# Minibinder design against a Streptomyces acetyltransferase

Target acetyltransferase sequence: MTSTFPNISISTERLVLRPLDEDDVASLAAMMNDEQVAAWTSVPQPFTEDGARTWISEYAPKQRTEGHGIDFAVTEFLTQRLVGVIQLTKTNWHVRSTELSYIIAPWARGEGYASESALVTARWLFTDQKFERIELRTAADNTASQQVAQKIGCISEGVLRNACIARARAEDGTWTDVRTDFIVWSLLPEDLEGVGEQLRDGFTSFGDWN

Starting 76-residue binder: SAEEFLKFLKKEAEEQAKKYGGKQGKKFKKFIKITELDLKEADSEEEKKKELKFFFRQFILLIKYVEKEEEEEEEN

A model of the two together, with the target as the first chain:
Amino acid sequence: MTSTFPNISISTERLVLRPLDEDDVASLAAMMNDEQVAAWTSVPQPFTEDGARTWISEYAPKQRTEGHGIDFAVTEFLTQRLVGVIQLTKTNWHVRSTELSYIIAPWARGEGYASESALVTARWLFTDQKFERIELRTAADNTASQQVAQKIGCISEGVLRNACIARARAEDGTWTDVRTDFIVWSLLPEDLEGVGEQLRDGFTSFGDWN
Amino acid sequence: SAEEFLKFLKKEAEEQAKKYGGKQGKKFKKFIKITELDLKEADSEEEKKKELKFFFRQFILLIKYVEKEEEEEEEN
């Protein structure tokens, strides 16, 4: 049985997680050049619009069709602007586990978008895709990312010593690699019972609309 | 039926897209694309109707948002 993620969208009241498309090129390039993104991710620096086009048109579709994962553009429903990216990677279809990571655009931080988008993705993975385990890895020095993992109900499973390469500015202004630890987090279906149900229920808190 | 509901929603979104054109009209076209992508995983008539009720509510919000933006641009 071939296992790949479907090409779909997922929504909350205020967010739409959808396939990346050509309208995202400029915003994706701008968000990936951010100092915090450069420091805490392996995204190439400097990141270009040509790199964004290649990501959107070639890399992301290939990762999905080959069964490795899926990338979602995280967008605001009303404005439709890009506010982040959710990536599922290292998908194991036999185990039914995947690794979830998120990047929030600098113009959209502080709105709860990381936790909201991660939760709706996790709910989709557990309920619609029948996954049994989601993993997250956060750099030990990245307090904001750790707080998101805690907020969505992840459980820390330990520290992978010297497993993370982050970046820092050298004296000449270039990026240089710096080594740190990863904290490994997990999320299971039972960890989300009741949590994700409210992400789309702003119409009524406790009833089906009819 | 869910099929009739989706057809109605698509027709209404196309009317909004024609009314505004440009960037605002494009939002309604994307809304329909997103709705259709979401519905791919609905397996039953009941699931499809539930999803369409959600998207209809979201459509009304989008209409009001676009109307408000157009009014603010005319005032400035």

The site ran along the target's segment from Pro6 to Asp23, taking in the Phe77 to Gln80 loop and the area around Arg200. The binder faced it with helices 2 and 3. All structures and binding effects here were computed, and experiments might show something different. Each design was made from the best one so far, the incumbent, and compared with it.

## Helix 3 and the charged end of helix 2

The first design changed Phe54 to Met, Phe55 to Tyr and Leu61 to Phe, and predicted affinity fell sharply. The binder's Phe54 had rested against the target's Ser11 and Arg200, whereas Met54 lay against Phe203. Tyr55 found no lasting partner, and Phe61 was as peripheral as the leucine. The binder also shifted, and helix 2 lost its contacts from Lys26 to the target's Asp23 and from Ile34 to Ser9 and Val16. Changes on one helix had disturbed the other.

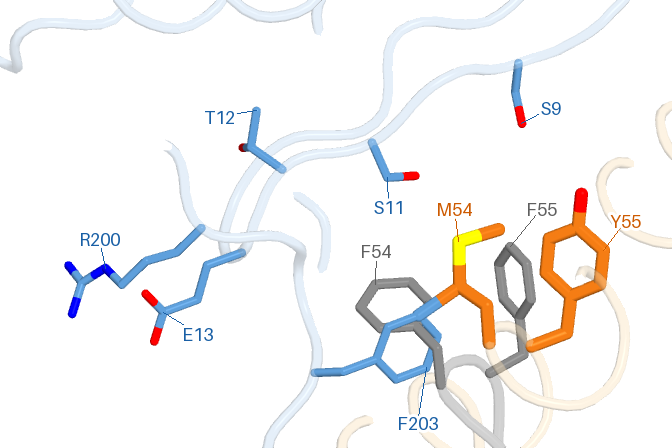
Phe54 to Met and Phe55 to Tyr near the target's Ser11, Arg200 and Phe203, with old side chains gray, new ones orange and target residues blue. Each close-up shows one of several predicted models, with close polar atoms joined by dashes; the discussion ignores those that don't recur across predictions.

Lys30 to Asn with Gln58 to Leu was predicted to impair binding. The binder's Lys30 had formed salt bridges with the target's Asp21 and Asp23, though close to the like charge of Arg18. Asn30 exchanged these for a hydrogen bond to Gln80. Leu58 still lay against the target's Phe77 but, lacking an amide, could not keep Gln58's hydrogen bond to the Glu13 backbone. Either loss could have mattered.

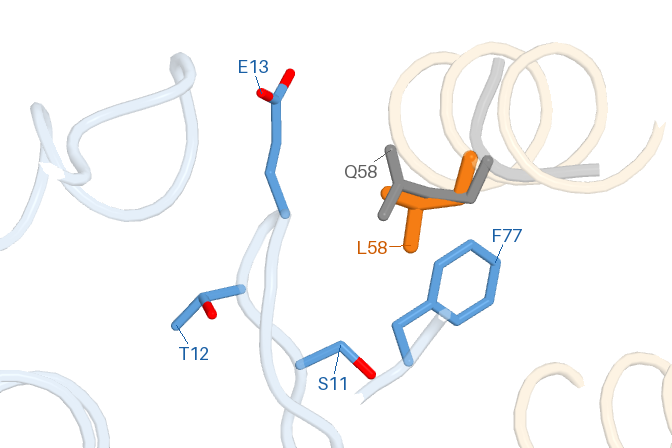
Gln58 to Leu beside the target's Glu13 and Phe77.

Changing Lys30 to Leu, Lys50 to Gln and Arg57 to Gln brought a large fall in predicted affinity, and the binder could no longer be placed reliably. Lys50 had no stable partner, but Arg57 had paired with the target's Glu13 and lain against Gly202 and Phe203. Removing its charge along with that of Lys30 plausibly weakened both helices' hold at once.

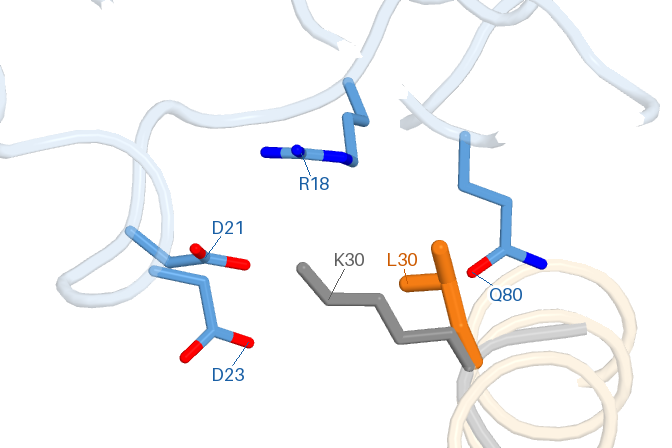
Lys30 to Leu, overlaid on the earlier pose, with the target's Arg18, Asp21 and Asp23.

Predicted affinity fell with Lys30 to Arg, Glu51 to Asp and Arg57 to Glu. Arg30 kept the salt bridges to the target's aspartates, and Asp51 kept the one to Arg200. Glu57, now carrying the same charge as the target's Glu13, had no lasting contact, and the binder's Glu41 lost a hydrogen bond to Trp124. The charge reversal was the likeliest cause, though it was not tested alone.

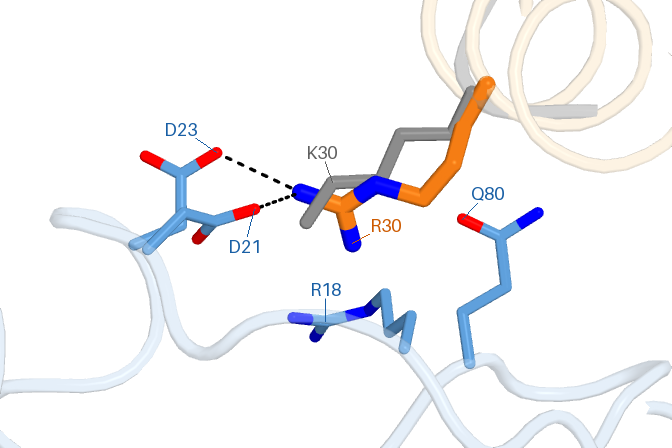
Lys30 to Arg among the target's Arg18, Asp21 and Asp23.

## Around Ser9 and Arg200

The single mutation Asp38 to Ala was predicted to improve binding. The aspartate had only grazed the target's Ser9, Ile10, Ser11 and Arg200, while Ala38 hydrogen-bonded to Ser9 through its own backbone. A carboxylate is costly to shield from water without a good partner, and the small, helix-favoring alanine probably let helix 2 settle against the target. This design became the incumbent.

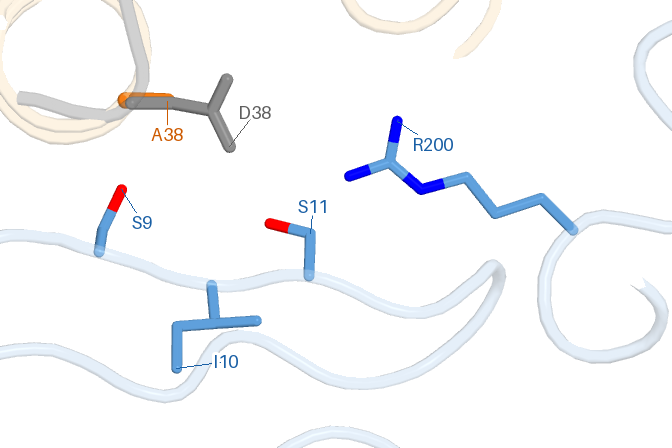
Asp38 to Ala next to the target's Ser9, Ile10, Ser11 and Arg200.

Glu51 to Tyr, also made alone, was predicted to impair binding severely, leaving no dependable model of the complex. The binder's Glu51 had formed a salt bridge with the target's Arg200. Since aspartate had preserved that pairing and a bulky, neutral tyrosine could not, the position appeared to need a negative charge.

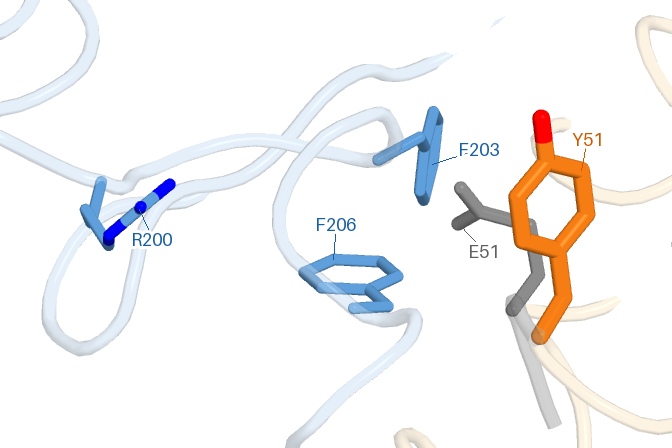
Glu51 to Tyr with the target's Arg200, Phe203 and Phe206.

With Lys30 to Gln, Leu37 to Trp and Phe55 to Trp, predicted affinity dropped steeply, and the binder's placement was again uncertain. Leu37 had nestled among the target's Ile8, Ser9 and Pro19, and Phe55 lay against Phe77 in the incumbent. Tryptophan may have been too large for either space, and Gln30 also removed the lysine's charge.

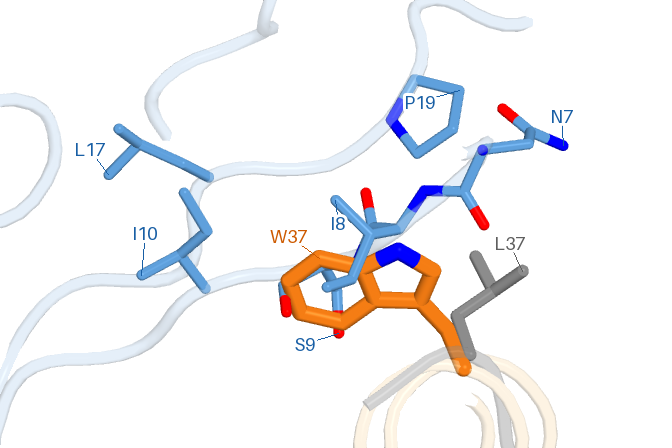
Leu37 to Trp, superimposed on the earlier pose, near the target's Ile8, Ser9 and Pro19.

## The Ser11, Val16 and Phe77 surface

A design carrying Phe5 to Leu, Phe54 to Tyr and Phe55 to Tyr was predicted to impair binding. Position 5, on helix 1, stayed off the interface. The incumbent's Phe54 spanned the target's Ser11, Thr12, Glu13, Phe77 and Arg200. Tyr54 hydrogen-bonded to the Thr12 backbone but no longer reached Glu13 or Phe77. Tyr55 likewise left Phe77 while bonding to Ser11. The new hydrogen bonds may not have repaid the lost packing.

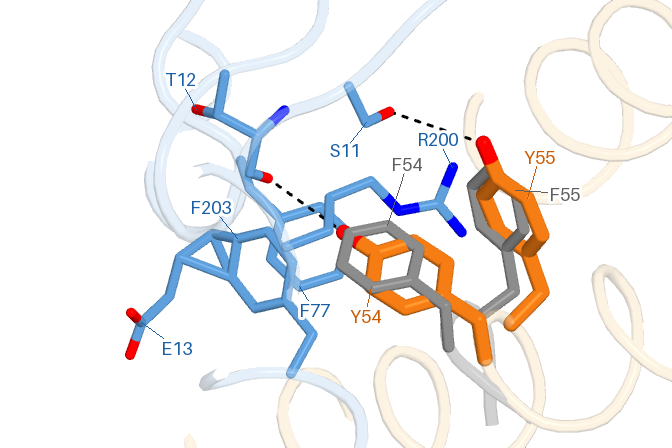
Phe54 to Tyr and Phe55 to Tyr with the target's Ser11, Thr12 and Phe77.

Ile34 to Met lowered predicted affinity. Both residues lay against the target's Val16 and Arg18 and bonded to Ser9 through the binder backbone, so the contacts did not explain the result. Methionine's greater flexibility may have made it costlier to hold in place.

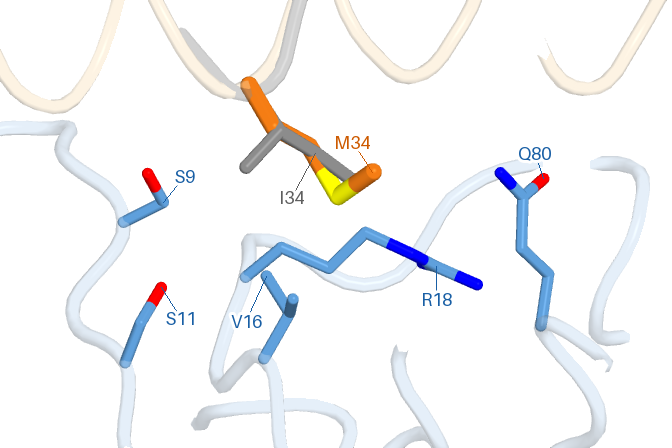
Ile34 to Met beside the target's Ser9, Val16 and Arg18.

Predicted affinity fell for Phe5 to Ile with Phe54 to Tyr. Ile5 stayed clear of the target, and Tyr54 again traded contact with Glu13 and Phe77 for a hydrogen bond to the Thr12 backbone. This pointed to a preference for phenylalanine at 54. However, both Tyr54 designs had also replaced Phe5, which might have affected the binder's own fold.

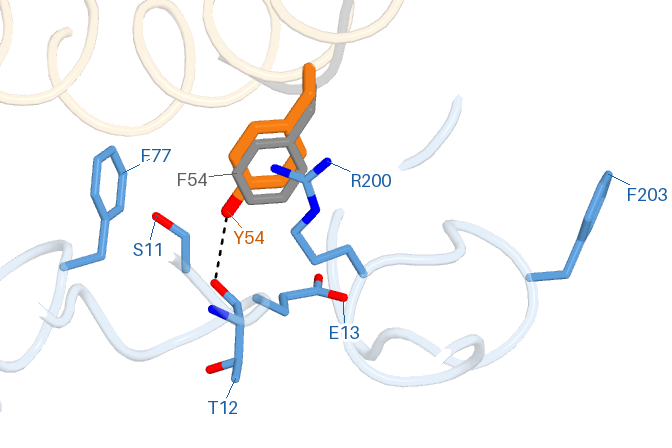
Phe54 to Tyr among the target's Thr12, Glu13, Phe77 and Arg200.

Lys30 to Asn with Phe55 to Tyr raised predicted affinity, and both mutations were carried forward. Asn30 hydrogen-bonded to the target's Gln80, giving up the salt bridges but also the repulsion from Arg18. With Phe54 intact, Tyr55 bonded to Ser11 while keeping its ring against Phe77. The binder's Lys27 also gained contact with Thr79, and Ile34 with Phe77. Neither mutation could be credited alone. Each had appeared in a poorer design, suggesting that the accompanying mutations or the earlier background had been responsible there.

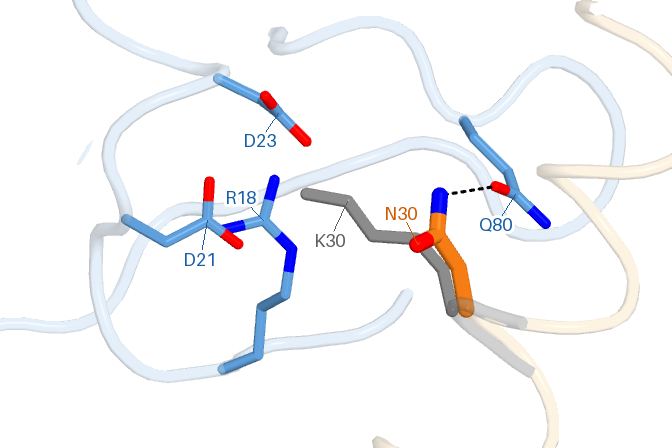
Lys30 to Asn with the target's Arg18, Asp21, Asp23 and Gln80.

## The Leu78 loop and the flanks of the site

Leu61 to Asn, Leu62 to Asn and Tyr65 to Glu together were predicted to impair binding greatly, and no credible pose emerged. The binder's Leu61 had only brushed the target's Leu78, but Leu62 sat against it and Tyr65 covered both Leu78 and Thr79. Polar replacements probably stripped away the hydrophobic surface that suited this loop.

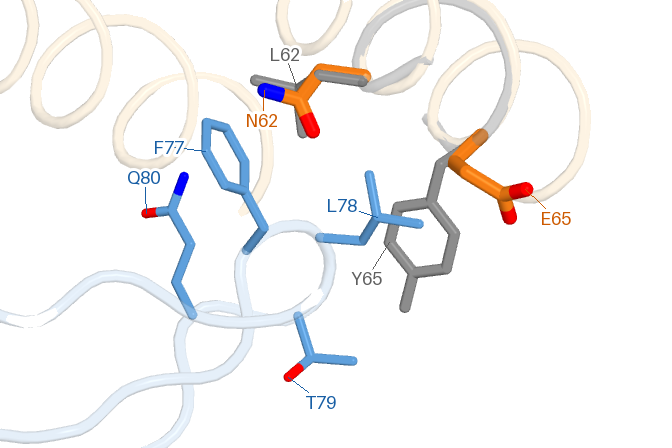
Leu62 to Asn and Tyr65 to Glu, laid over the earlier pose, by the target's Leu78 and Thr79.

A large fall in predicted affinity followed Ala38 to Tyr, Tyr55 to Thr and Leu61 to Arg. The binder moved to a different pose, with Tyr38 against the target's Gln147 and Lys151, and Arg61 engaging Glu190 and Asp191. Thr55 had no stable contact. Bulk at 38 and loss of the ring at 55 may have spoiled the original fit, and the new contacts did not compensate.

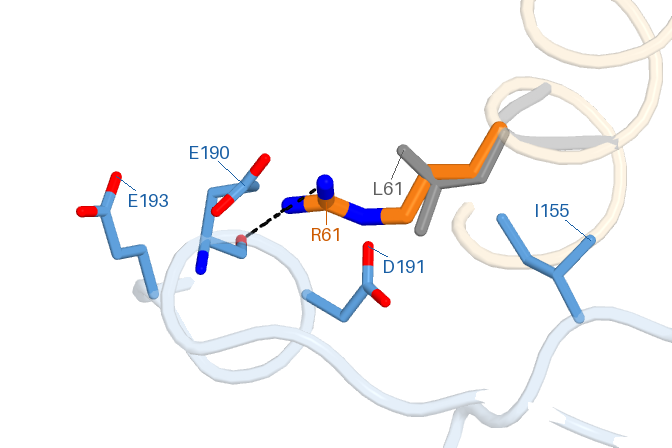
Leu61 to Arg, with the old binder laid onto the new pose, near the target's Glu190 and Asp191.

Ile34 to Tyr left predicted affinity about the same. The tyrosine left the target's Val16 and Phe77, lay against Ser9, Arg18 and Pro19, and hydrogen-bonded to Asp21. The binder's Leu37 and Glu41 gained packing on Asn7 and Ile8, but Ala38 and Tyr55 lost their hydrogen bonds, and Tyr55 came off Phe77. Gains and losses seemed to cancel, and Ile34 was retained.

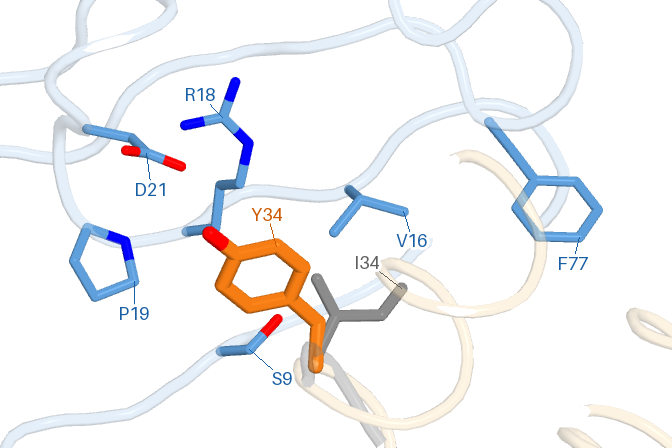
Ile34 to Tyr with the target's Val16, Arg18, Pro19 and Asp21.

Gln24 to Leu, Glu41 to Asn and Ala42 to Ile were together predicted to improve binding, giving a new incumbent. Binder positions 24 and 42 had no lasting target contact before or after. Glu41, in a binder loop, had rested on the target's Pro6, while Asn41 only skimmed Pro6, Asn7 and Ile8. Elsewhere, Lys27 went from packing on Thr79 to bonding with its backbone, Leu37 reached Asn7, and Phe54 gained contact with Phe77. The benefit was presumably indirect, since the mutated residues' own contacts did not account for it.

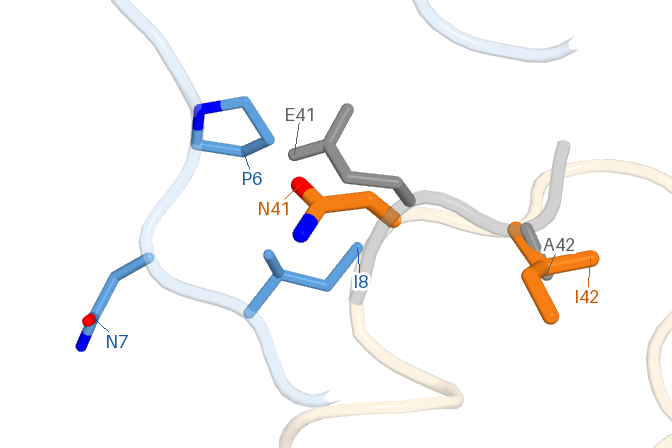
Glu41 to Asn and Ala42 to Ile near the target's Pro6, Asn7 and Ile8.

Phe54 to Glu with Leu62 to Asp cut predicted affinity drastically, and the complex could not be modelled with confidence. Phe54 had covered the target surface from Ser11 to Arg200, and Leu62 had lain on Leu78. Carboxylates would replace both hydrophobic contacts with groups that prefer water, and Glu54 might also be repelled by the target's Glu13.

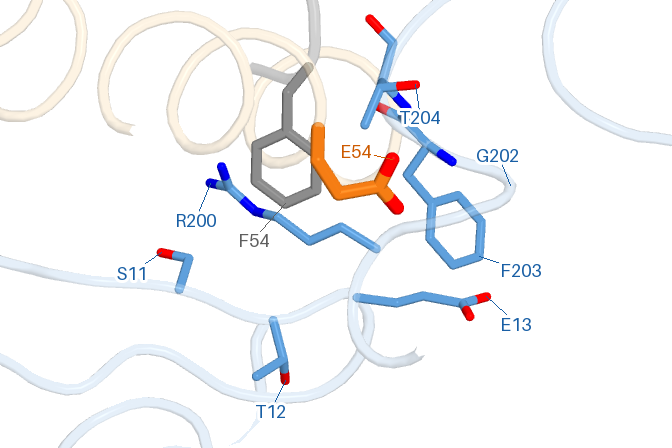
Phe54 to Glu, placed on the earlier pose, with the target's Ser11, Glu13 and Arg200.

## The resulting interface

The best design overall carried Gln24 to Leu, Lys30 to Asn, Asp38 to Ala, Glu41 to Asn, Ala42 to Ile and Phe55 to Tyr. Its predicted affinity was far above that of the starting binder, and its interface was modelled with confidence.

Final binder sequence: SAEEFLKFLKKEAEEQAKKYGGKLGKKFKNFIKITELALKNIDSEEEKKKELKFYFRQFILLIKYVEKEEEEEEEN

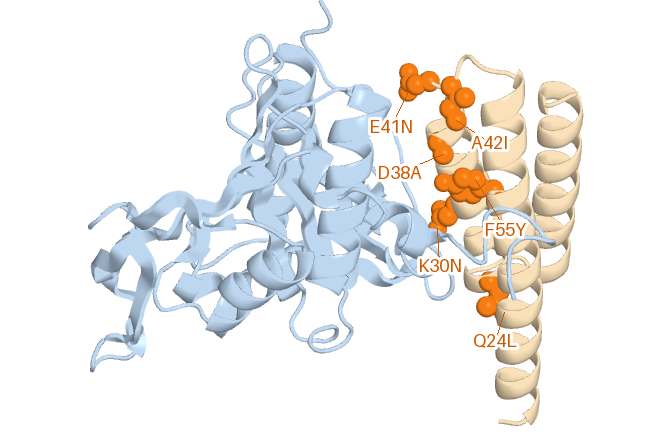
The whole final complex, with the target pale blue, the binder pale orange and side chains that differ from the start as orange spheres.

On helix 2, the predictions favored a small residue at 38, with its backbone bonded to the target's Ser9, and a medium hydrophobic side chain at 37 against Ile8 and Pro19. Position 34, by Val16 and Arg18, accepted isoleucine or tyrosine better than methionine. Asn30, introduced together with Tyr55, bonded to the target's Gln80. The binder's Lys26, Lys27 and Phe31 met Asp23, Thr79 and Phe77 respectively, but were never varied.

On helix 3, the predictions favored an acid at 51 for the target's Arg200, phenylalanine at 54, and a tyrosine at 55 reaching both Ser11 and Phe77. They also favored keeping Gln58 for the Glu13 backbone, and Leu62 and Tyr65 over Leu78, although these were only changed in combination. The computed results argued against removing the charge at 51, putting polar or acidic side chains in place of Phe54 or Leu62, and, less certainly, replacing Arg57 or adding large rings at 37 and 38.